# Antibody recognition of a coil containing protein from Autolykiviridae

This site asks one binder to satisfy several kinds of chemistry at once. The target, a coil containing protein from Autolykiviridae, presents a helix that mixes aliphatic and acidic side chains, strands where hydrophobic groups lie among charges of both signs, and loops with exposed backbone. A partner must cover the nonpolar surface while replacing the hydrogen bonds that polar groups give up with water.

Target sequence: MNKFELVSVEEVLAKMPKSIHQHVELVKEQMRENIQHGYKFNDLYVLFEPWDKTLMVQCVEGKGLNSEFVEALYKAAINNGFEYIQFVTPHKGLHRMVKELKPERVEYRYICKLSEVNL

Starting antibody Fv: VH: QVQLVQSGGGVVQPRRSLRLSCAASGFTFSLFGMHWVRQAPGKGLEWVAVIRTDGSEKYYADSVKGRFTVSRDNSKNTLYLQMNSLRAEDTSVYYCARLRSYLSFGSLYPSLFDTWGQGTLVTVSS VL: QPVLTQPPSASGSPGQRVTISCSGSSSFSDDYDVNWYQQLPGTAPKLLIYSNIIRRSGVPDRFSGSKSGTSASLAISGLQSEDEAVYYCAAFDDSNNYIAVFGGGTKLTVL

Here is the predicted structure of the unmutated complex.
Amino acid sequence: MNKFELVSVEEVLAKMPKSIHQHVELVKEQMRENIQHGYKFNDLYVLFEPWDKTLMVQCVEGKGLNSEFVEALYKAAINNGFEYIQFVTPHKGLHRMVKELKPERVEYRYICKLSEVNL
Amino acid sequence: QVQLVQSGGGVVQPRRSLRLSCAASGFTFSLFGMHWVRQAPGKGLEWVAVIRTDGSEKYYADSVKGRFTVSRDNSKNTLYLQMNSLRAEDTSVYYCARLRSYLSFGSLYPSLFDTWGQGTLVTVSS
Amino acid sequence: QPVLTQPPSASGSPGQRVTISCSGSSSFSDDYDVNWYQQLPGTAPKLLIYSNIIRRSGVPDRFSGSKSGTSASLAISGLQSEDEAVYYCAAFDDSNNYIAVFGGGTKLTVL
Repeated sequence: MNKFELVSVEEVLAKMPKSIHQHVELVKEQMRENIQHGYKFNDLYVLFEPWDKTLMVQCVEGKGLNSEFVEALYKAAINNGFEYIQFVTPHKGLHRMVKELKPERVEYRYICKLSEVNL
Repeated sequence: QVQLVQSGGGVVQPRRSLRLSCAASGFTFSLFGMHWVRQAPGKGLEWVAVIRTDGSEKYYADSVKGRFTVSRDNSKNTLYLQMNSLRAEDTSVYYCARLRSYLSFGSLYPSLFDTWGQGTLVTVSS
Repeated sequence: QPVLTQPPSASGSPGQRVTISCSGSSSFSDDYDVNWYQQLPGTAPKLLIYSNIIRRSGVPDRFSGSKSGTSASLAISGLQSEDEAVYYCAAFDDSNNYIAVFGGGTKLTVL
């Protein structure tokens, strides 16, 4: 929970090149307008977009994607009053890691209803 | 308060032109893609056009391609639809809609229309 | 050509449960997202359900969405007279994600 550290636009651009690729100016402006937020969790970088009652995990880039990260994210989302987490991944390994949260999958997106998760 | 306020509708003869405006307030307009959606009297919703945040990419329904042009002026927070060579079948209420998108793995994906303008009627009759 | 198919009408009495189906054509993948819009008479559409199942803030919890494969459903329990509207399912074209697709709309009548 306390392991998420807010990071600057510059650090997001340097550490998340695959996630933002050709959308540099959009991401810079969205972070400046507080539409998106960059965080660091150990050596892992994440870009969050809260909207409505859903926390959108735009991308996760770096090292150390594990169950500790997933549990910390889930708890932080609940503590901040979100009802859902959504994230998109092409990675089958991440699917196996989050399956105990019983997500509802929509295409390349996972929708986790936080009230239905037992941790 | 996110708002989209539309103007520029009216009655017009076939083969004439009309320009619709959609003025945005309460949000940073340049961060959102914008769409036009129309509805003929007594009919369902029909997607018309989209313009990306910076105006660089535009797509059109086949029914309007070559006749309609979507544009935006981010300095004036305004979306436009230029409708040329109007036909009777273009008679509709025209809505502007704000697109929410998400970024994933270097790609930008559309999600939903979270805000709609009030609509403006365009009537094409002789 | 992607198509979303809805029944043209549905009806129910106050207090009843009604469901409105939305079927995606084969050009949609099994896991595409469906949104639902409500259009009250004489008004613009408004977002009701997003990401197949998530109620927009301010939408009563008697509205719910579900999806299985290419088929989606909107359910309205405890039907009220103000629910009389046209309901549209919507999605984006898998082949060109910027092209929106709307179902034909379902006119709900409250008896």

All structures and binding effects described here are computed, not measured. HC and LC denote the antibody's heavy and light chains, each numbered sequentially rather than by an antibody convention. Every variant is built on the baseline, the best design so far, and its mutations are kept only if it becomes the new baseline.

(1) The first variant changes L to F at HC position 108 and, in the LC, S to N at 29, D to N at 31 and R to D at 56. HC L108 lies against target H23 and L26, while LC S29 has no lasting contact. LC D31 meets target V106 and E107, and LC R56 rests on target W51 and forms a salt bridge with D52. With these mutations, binding is predicted to weaken greatly. No reliable pose emerges. Placing an acid beside target D52 is a plausible cause, though it is not tested alone.

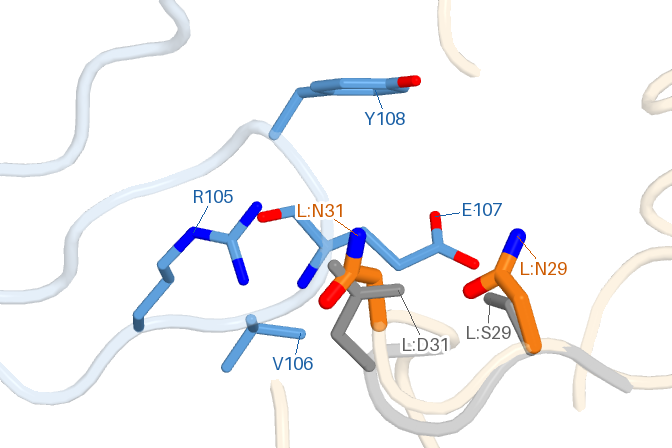
LC D to N at 31 and S to N at 29, overlaid on the earlier pose near target R105 to Y108, with old side chains gray, new ones orange and target residues blue. Throughout, dashed lines are the polar contacts of just the one model drawn; the text counts only contacts that most of the models share.

(2) This variant changes L to S at HC position 31, T to P at HC 53, R to Y at HC 100 and S to T at LC 57. HC L31 covers target E29, Q30, E33 and I35, and HC T53 grazes L26. HC R100 pairs with target E49 and lies on W51, while LC S57 hydrogen-bonds to D52. The predicted effect on binding is a reduction. HC S31 hydrogen-bonds to target E29, HC P53 loses contact, and LC T57 keeps the serine's bonds. HC Y100 touches the same partners without a charge, so lost ion pairing and reduced helix coverage may both contribute.

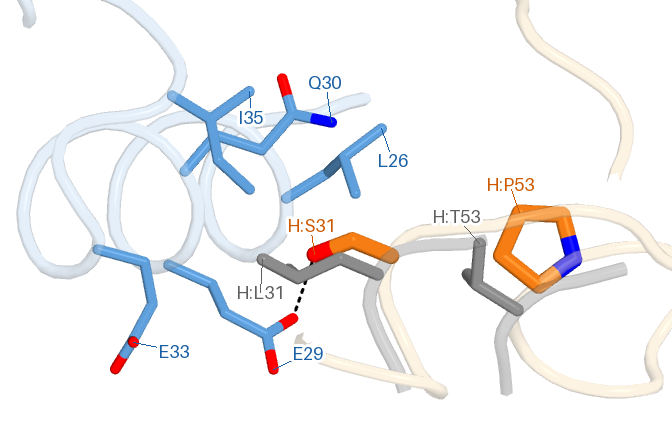
HC L to S at 31 and T to P at 53, with target L26, E29, Q30, E33 and I35.

(3) S to Y at LC position 51 replaces a serine that hydrogen-bonds to target Q86. The substitution is about neutral for predicted affinity. The ring lies against target Q86 and I111, and this packing may offset the lost bond.

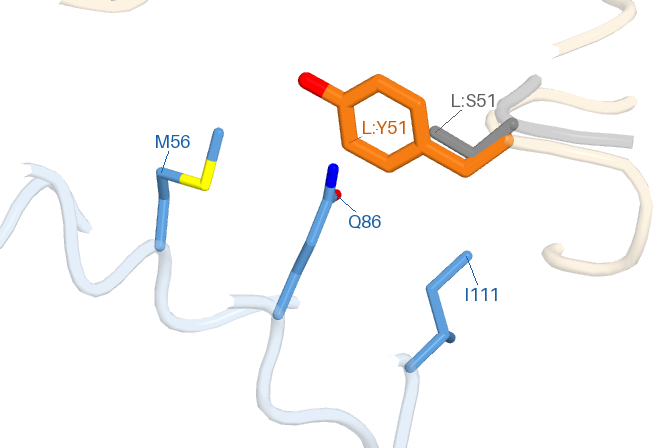
LC S to Y at 51, with target M56, Q86 and I111.

(4) Y to F at LC position 32 removes the hydroxyl from a ring that only brushes target V106. Modelled binding persists essentially unchanged. The phenylalanine remains just as peripheral, suggesting that the hydroxyl contributes little.

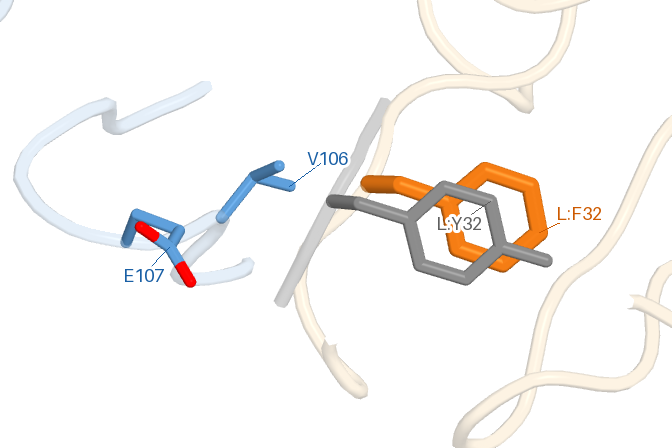
LC Y to F at 32, with target V106 and E107.

(5) The HC receives T to G at position 28, L to M at 31, R to E at 100 and L to N at 103. HC T28 hydrogen-bonds to target E33, HC L31 covers the helix, and HC R100 pairs with E49. HC L103 touches target H23 and bonds through its backbone to Q58. The computed effect on binding is a large reduction. The antibody cannot be placed with confidence. Repulsion between HC E100 and target E49 is a likely contributor, but the mutations cannot be separated.

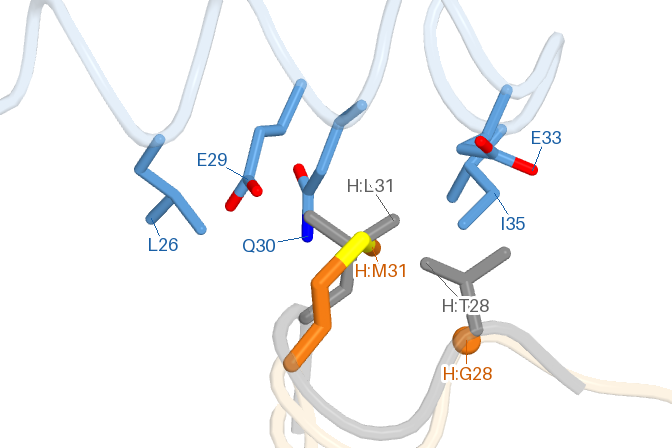
HC L to M at 31 and T to G at 28, with target L26, E29, Q30, E33 and I35.

(6) F to Y at HC position 32 adds a hydroxyl to a ring that sits against target I35. The substitution leaves predicted affinity about the same. The tyrosine only skims I35 and some packing elsewhere loosens, so these contacts appear to tolerate small adjustments.

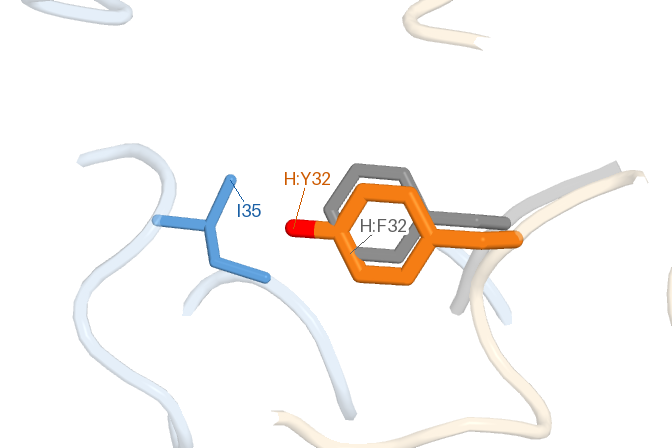
HC F to Y at 32, with target I35.

(7) L to T at HC position 103 shortens the CDR-H3 side chain that meets target H23. Binding is expected to hold roughly steady. Threonine still reaches H23, although the backbone bond to target Q58 disappears. The leucine's extra bulk apparently adds little.

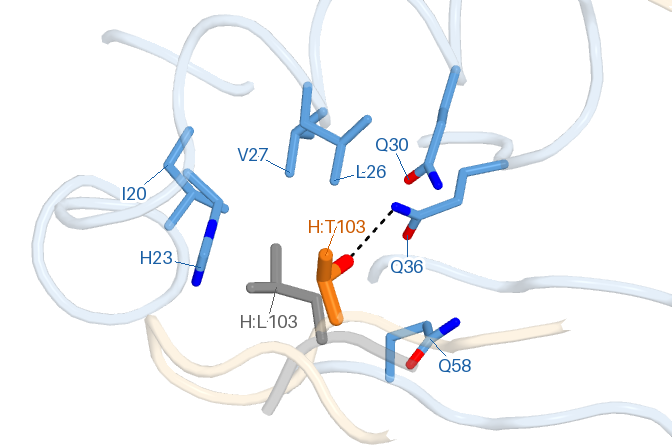
HC L to T at 103, with target I20, H23, L26, V27 and Q58.

(8) T to Y at HC position 53 enlarges a CDR-H2 residue in glancing contact with target L26. The predicted effect on binding is an improvement, and the variant becomes the baseline. The ring now packs against L26. Covering this aliphatic patch of helix probably outweighs the contacts lost between HC L31 and target I35 and between HC L108 and target H23.

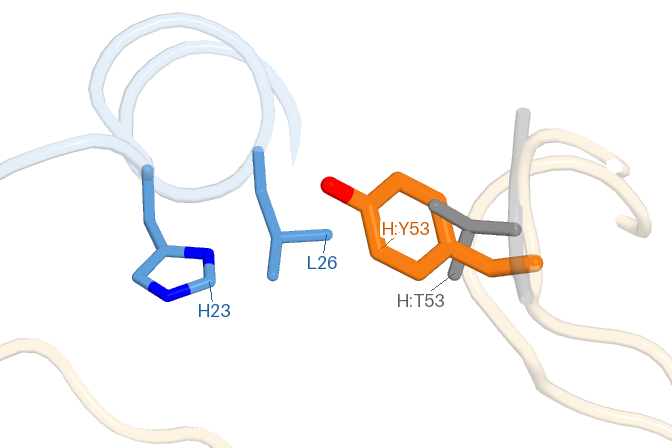
HC T to Y at 53, with target H23 and L26.

(9) R to K at HC position 100 exchanges the cation that pairs with target E49 and leans on W51. The substitution is roughly neutral for computed affinity. Lysine preserves both interactions, suggesting that a positive charge on a long chain suffices.

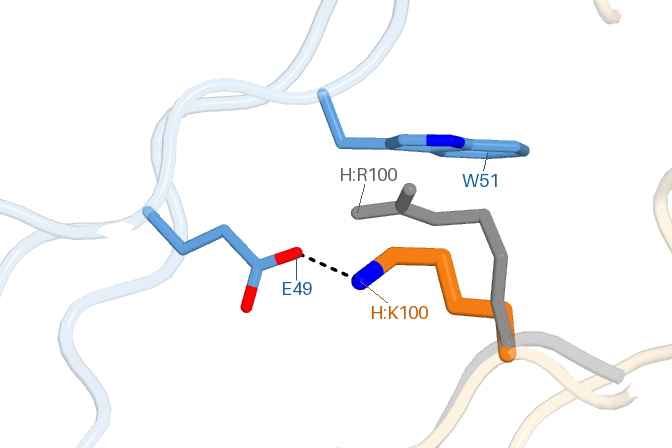
HC R to K at 100, with target E49 and W51.

(10) This variant combines T to R at HC position 28, Y to D at HC 102, D to F at HC 114 and R to Y at LC 56. HC T28 bonds to target E33, and HC Y102 lies along the strands at M56. HC D114 and LC R56 both touch target W51, the arginine also pairing with D52. Binding is predicted to weaken. The pose shifts, and although HC R28 forms salt bridges with target E29 and E33, HC D102 merely grazes Q30. Both new rings meet target W51, but the ion pair with D52 is gone and CDR-H3 loses its hold on S19, H23 and P90. These losses probably outweigh the gains.

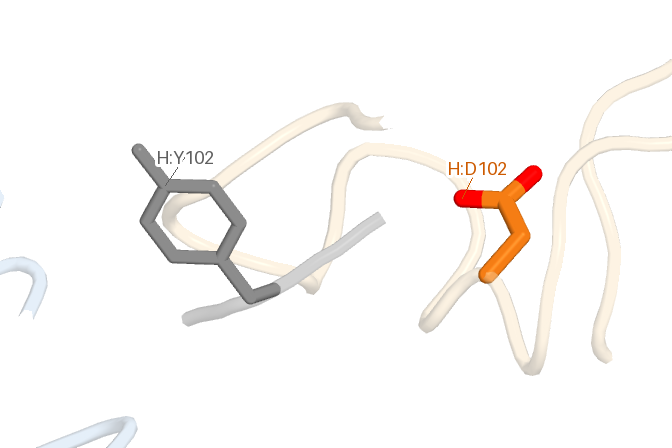
HC Y to D at 102, with the old binder overlaid on the new pose and no target residue near enough to draw.

(11) F to Y at HC position 32 returns on the baseline carrying HC Y53, where the phenylalanine still touches target I35. The modelled effect on binding is about neutral. The contact again becomes marginal, and the hydroxyl finds no evident partner.

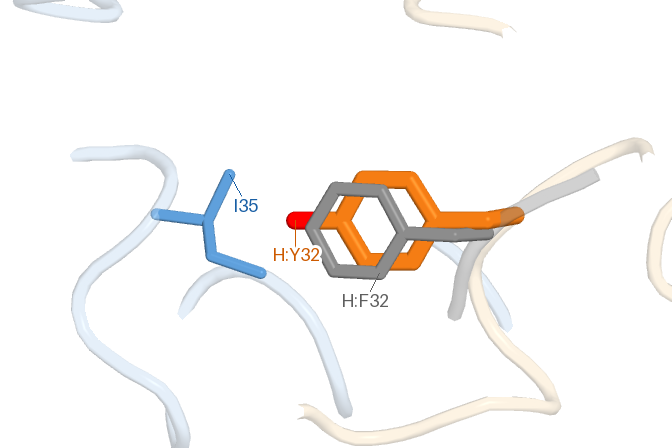
HC F to Y at 32, with target I35.

(12) R to G at HC position 100 accompanies three LC mutations: D to W at 33, I to Y at 54 and R to Q at 55. HC R100 and LC D33 form salt bridges with target E49 and R109, respectively. LC I54 rests on target Y84, and LC R55 bonds through its backbone to K53, close to that residue's like charge. The substitutions sharply reduce predicted affinity. No dependable pose is found. Removing ion pairs from both chains may be responsible, as may crowding by the new rings.

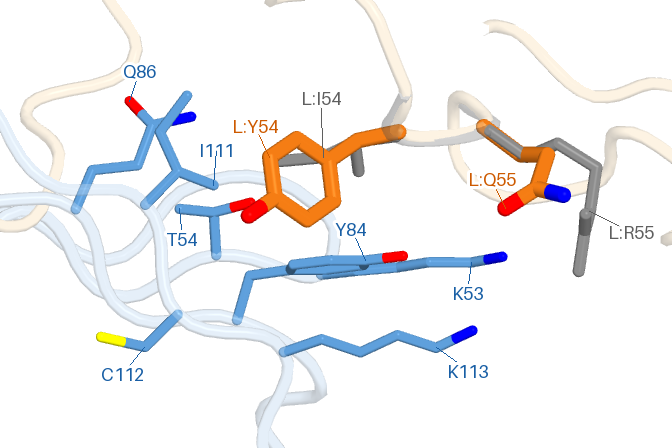
LC I to Y at 54 and R to Q at 55, overlaid on the earlier pose with target K53, T54, Y84, Q86 and I111.

(13) L to I at HC position 112 moves the branch point of a side chain lying on target W51. Binding is expected to weaken. Isoleucine still touches W51, so the contacts do not explain the result. Branching nearer the backbone may suit the loop less well.

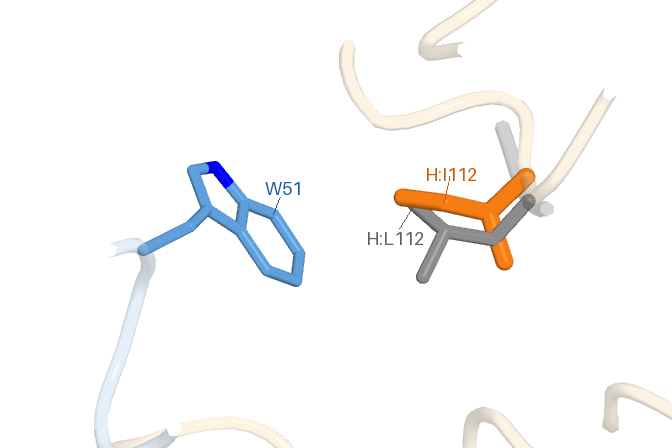
HC L to I at 112, with target W51.

(14) L to Y at HC position 103 replaces a leucine that now touches target H23 and C59. The computed effect on binding is an improvement, and this variant becomes the baseline. Tyrosine packs among target I20, H23, V27 and C59 and hydrogen-bonds to the backbone of S19 and Q22. It seems to fill a largely nonpolar recess and reach polar groups that neither leucine nor threonine can satisfy.

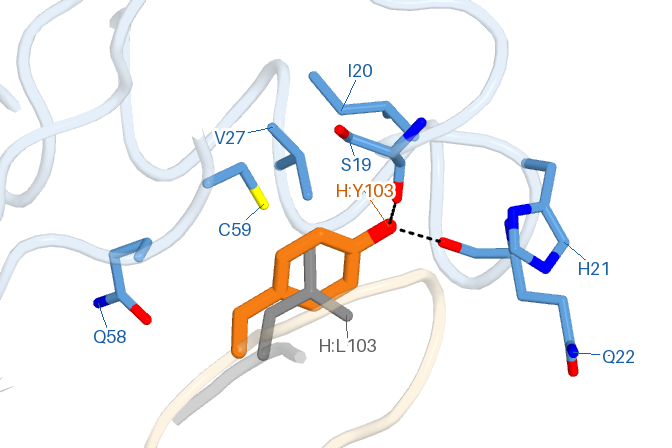
HC L to Y at 103, with target S19, I20, Q22, V27 and C59.

(15) R to K at HC position 100 is applied to the new baseline, where arginine still engages target E49 and W51. The substitution makes little difference to predicted affinity. Lysine keeps the salt bridge and the packing, so the two cations again appear interchangeable.

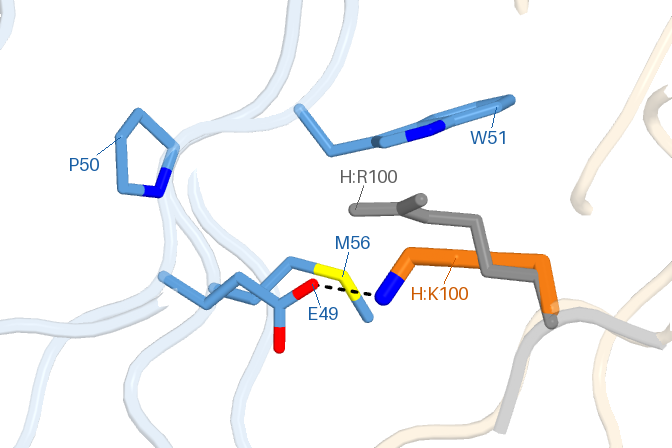
HC R to K at 100, with target E49, P50, W51 and M56.

(16) The HC receives T to P at position 28, R to W at 52, R to K at 100 and F to Y at 105. The outgoing residues contact target E33, H23, E49 with W51, and P90, respectively. Binding is predicted to strengthen, and all four mutations enter the baseline. HC P28 touches target E33 without the hydrogen bond, while HC W52 and K100 keep their predecessors' partners. HC Y105 spreads across target S19, C59, T89 and P90 and hydrogen-bonds to the backbone of V60. That is an attractive explanation, but only the lysine has been tested alone, with a neutral result.

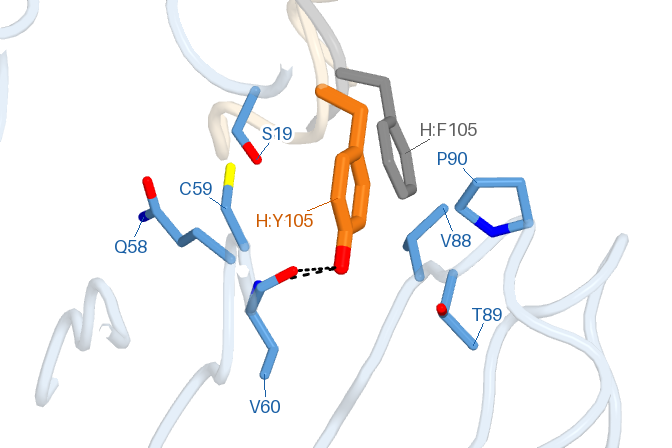
HC F to Y at 105, with target S19, C59, V60, T89 and P90.

(17) This variant changes Y to E at HC position 102, Y to L at HC 103, S to A at HC 104 and Y to A at LC 98. HC Y102 lies on target E49 and M56, and HC Y103 fills the recess by I20. HC S104 hydrogen-bonds to the backbone of target Q58 and V88, whereas LC Y98 has no persistent contact. The modelled effect on binding is a reduction. HC E102 gains a salt bridge with target R109, but the bonds made by the hydroxyls at HC 103 and 104 vanish. Undoing the mutation of variant 14 probably accounts for part of the loss.

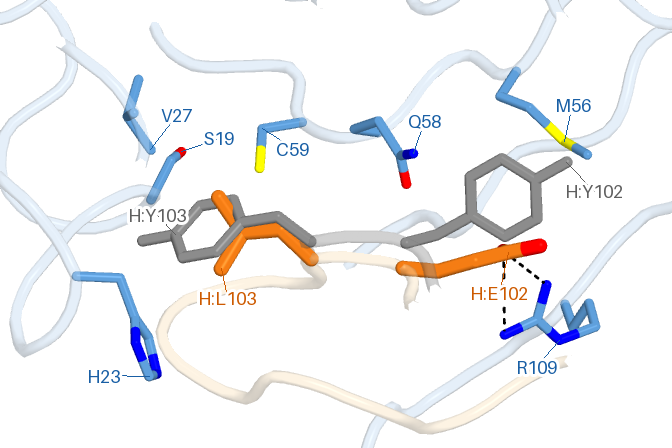
HC Y to L at 103 and Y to E at 102, with target S19, H23, V27, M56, Q58, C59 and R109.

The best design is variant 16, which has a confidently modelled interface and is predicted to bind far better than the starting antibody. It carries HC P28, W52, Y53, K100, Y103 and Y105, with the LC unchanged.

Final design: VH: QVQLVQSGGGVVQPRRSLRLSCAASGFPFSLFGMHWVRQAPGKGLEWVAVIWYDGSEKYYADSVKGRFTVSRDNSKNTLYLQMNSLRAEDTSVYYCARLKSYYSYGSLYPSLFDTWGQGTLVTVSS VL: QPVLTQPPSASGSPGQRVTISCSGSSSFSDDYDVNWYQQLPGTAPKLLIYSNIIRRSGVPDRFSGSKSGTSASLAISGLQSEDEAVYYCAAFDDSNNYIAVFGGGTKLTVL

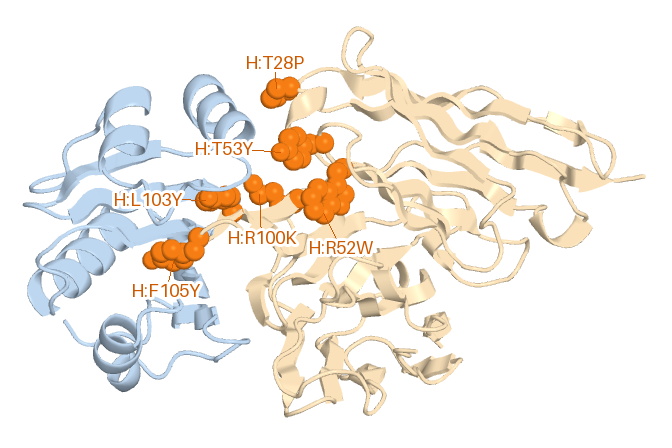
The final complex, with the target pale blue, the antibody pale orange and side chains that differ from the start as orange spheres.

For this target, the predictions favor aromatic side chains that add packing and can also hydrogen-bond. The clearest cases are tyrosine at HC 53, against target L26 and H23, and at HC 103, between target I20, V27 and C59. Tyrosine at HC 105 fits the pattern, though it and HC W52 are supported only as part of a group.

Around these, the predictions favor keeping arginine or lysine at HC 100 for target E49, LC D33 for target R109, and LC R56 for target D52. Leucine is preferred to isoleucine at HC 112, beside target W51. HC 32, LC 32 and LC 51 tolerate the changes tried, without predicted gain.

Removing the ion pairs, placing acids opposite target E49 or D52, and replacing HC Y102 with an acid all appear best avoided, although each warning rests on variants with several mutations.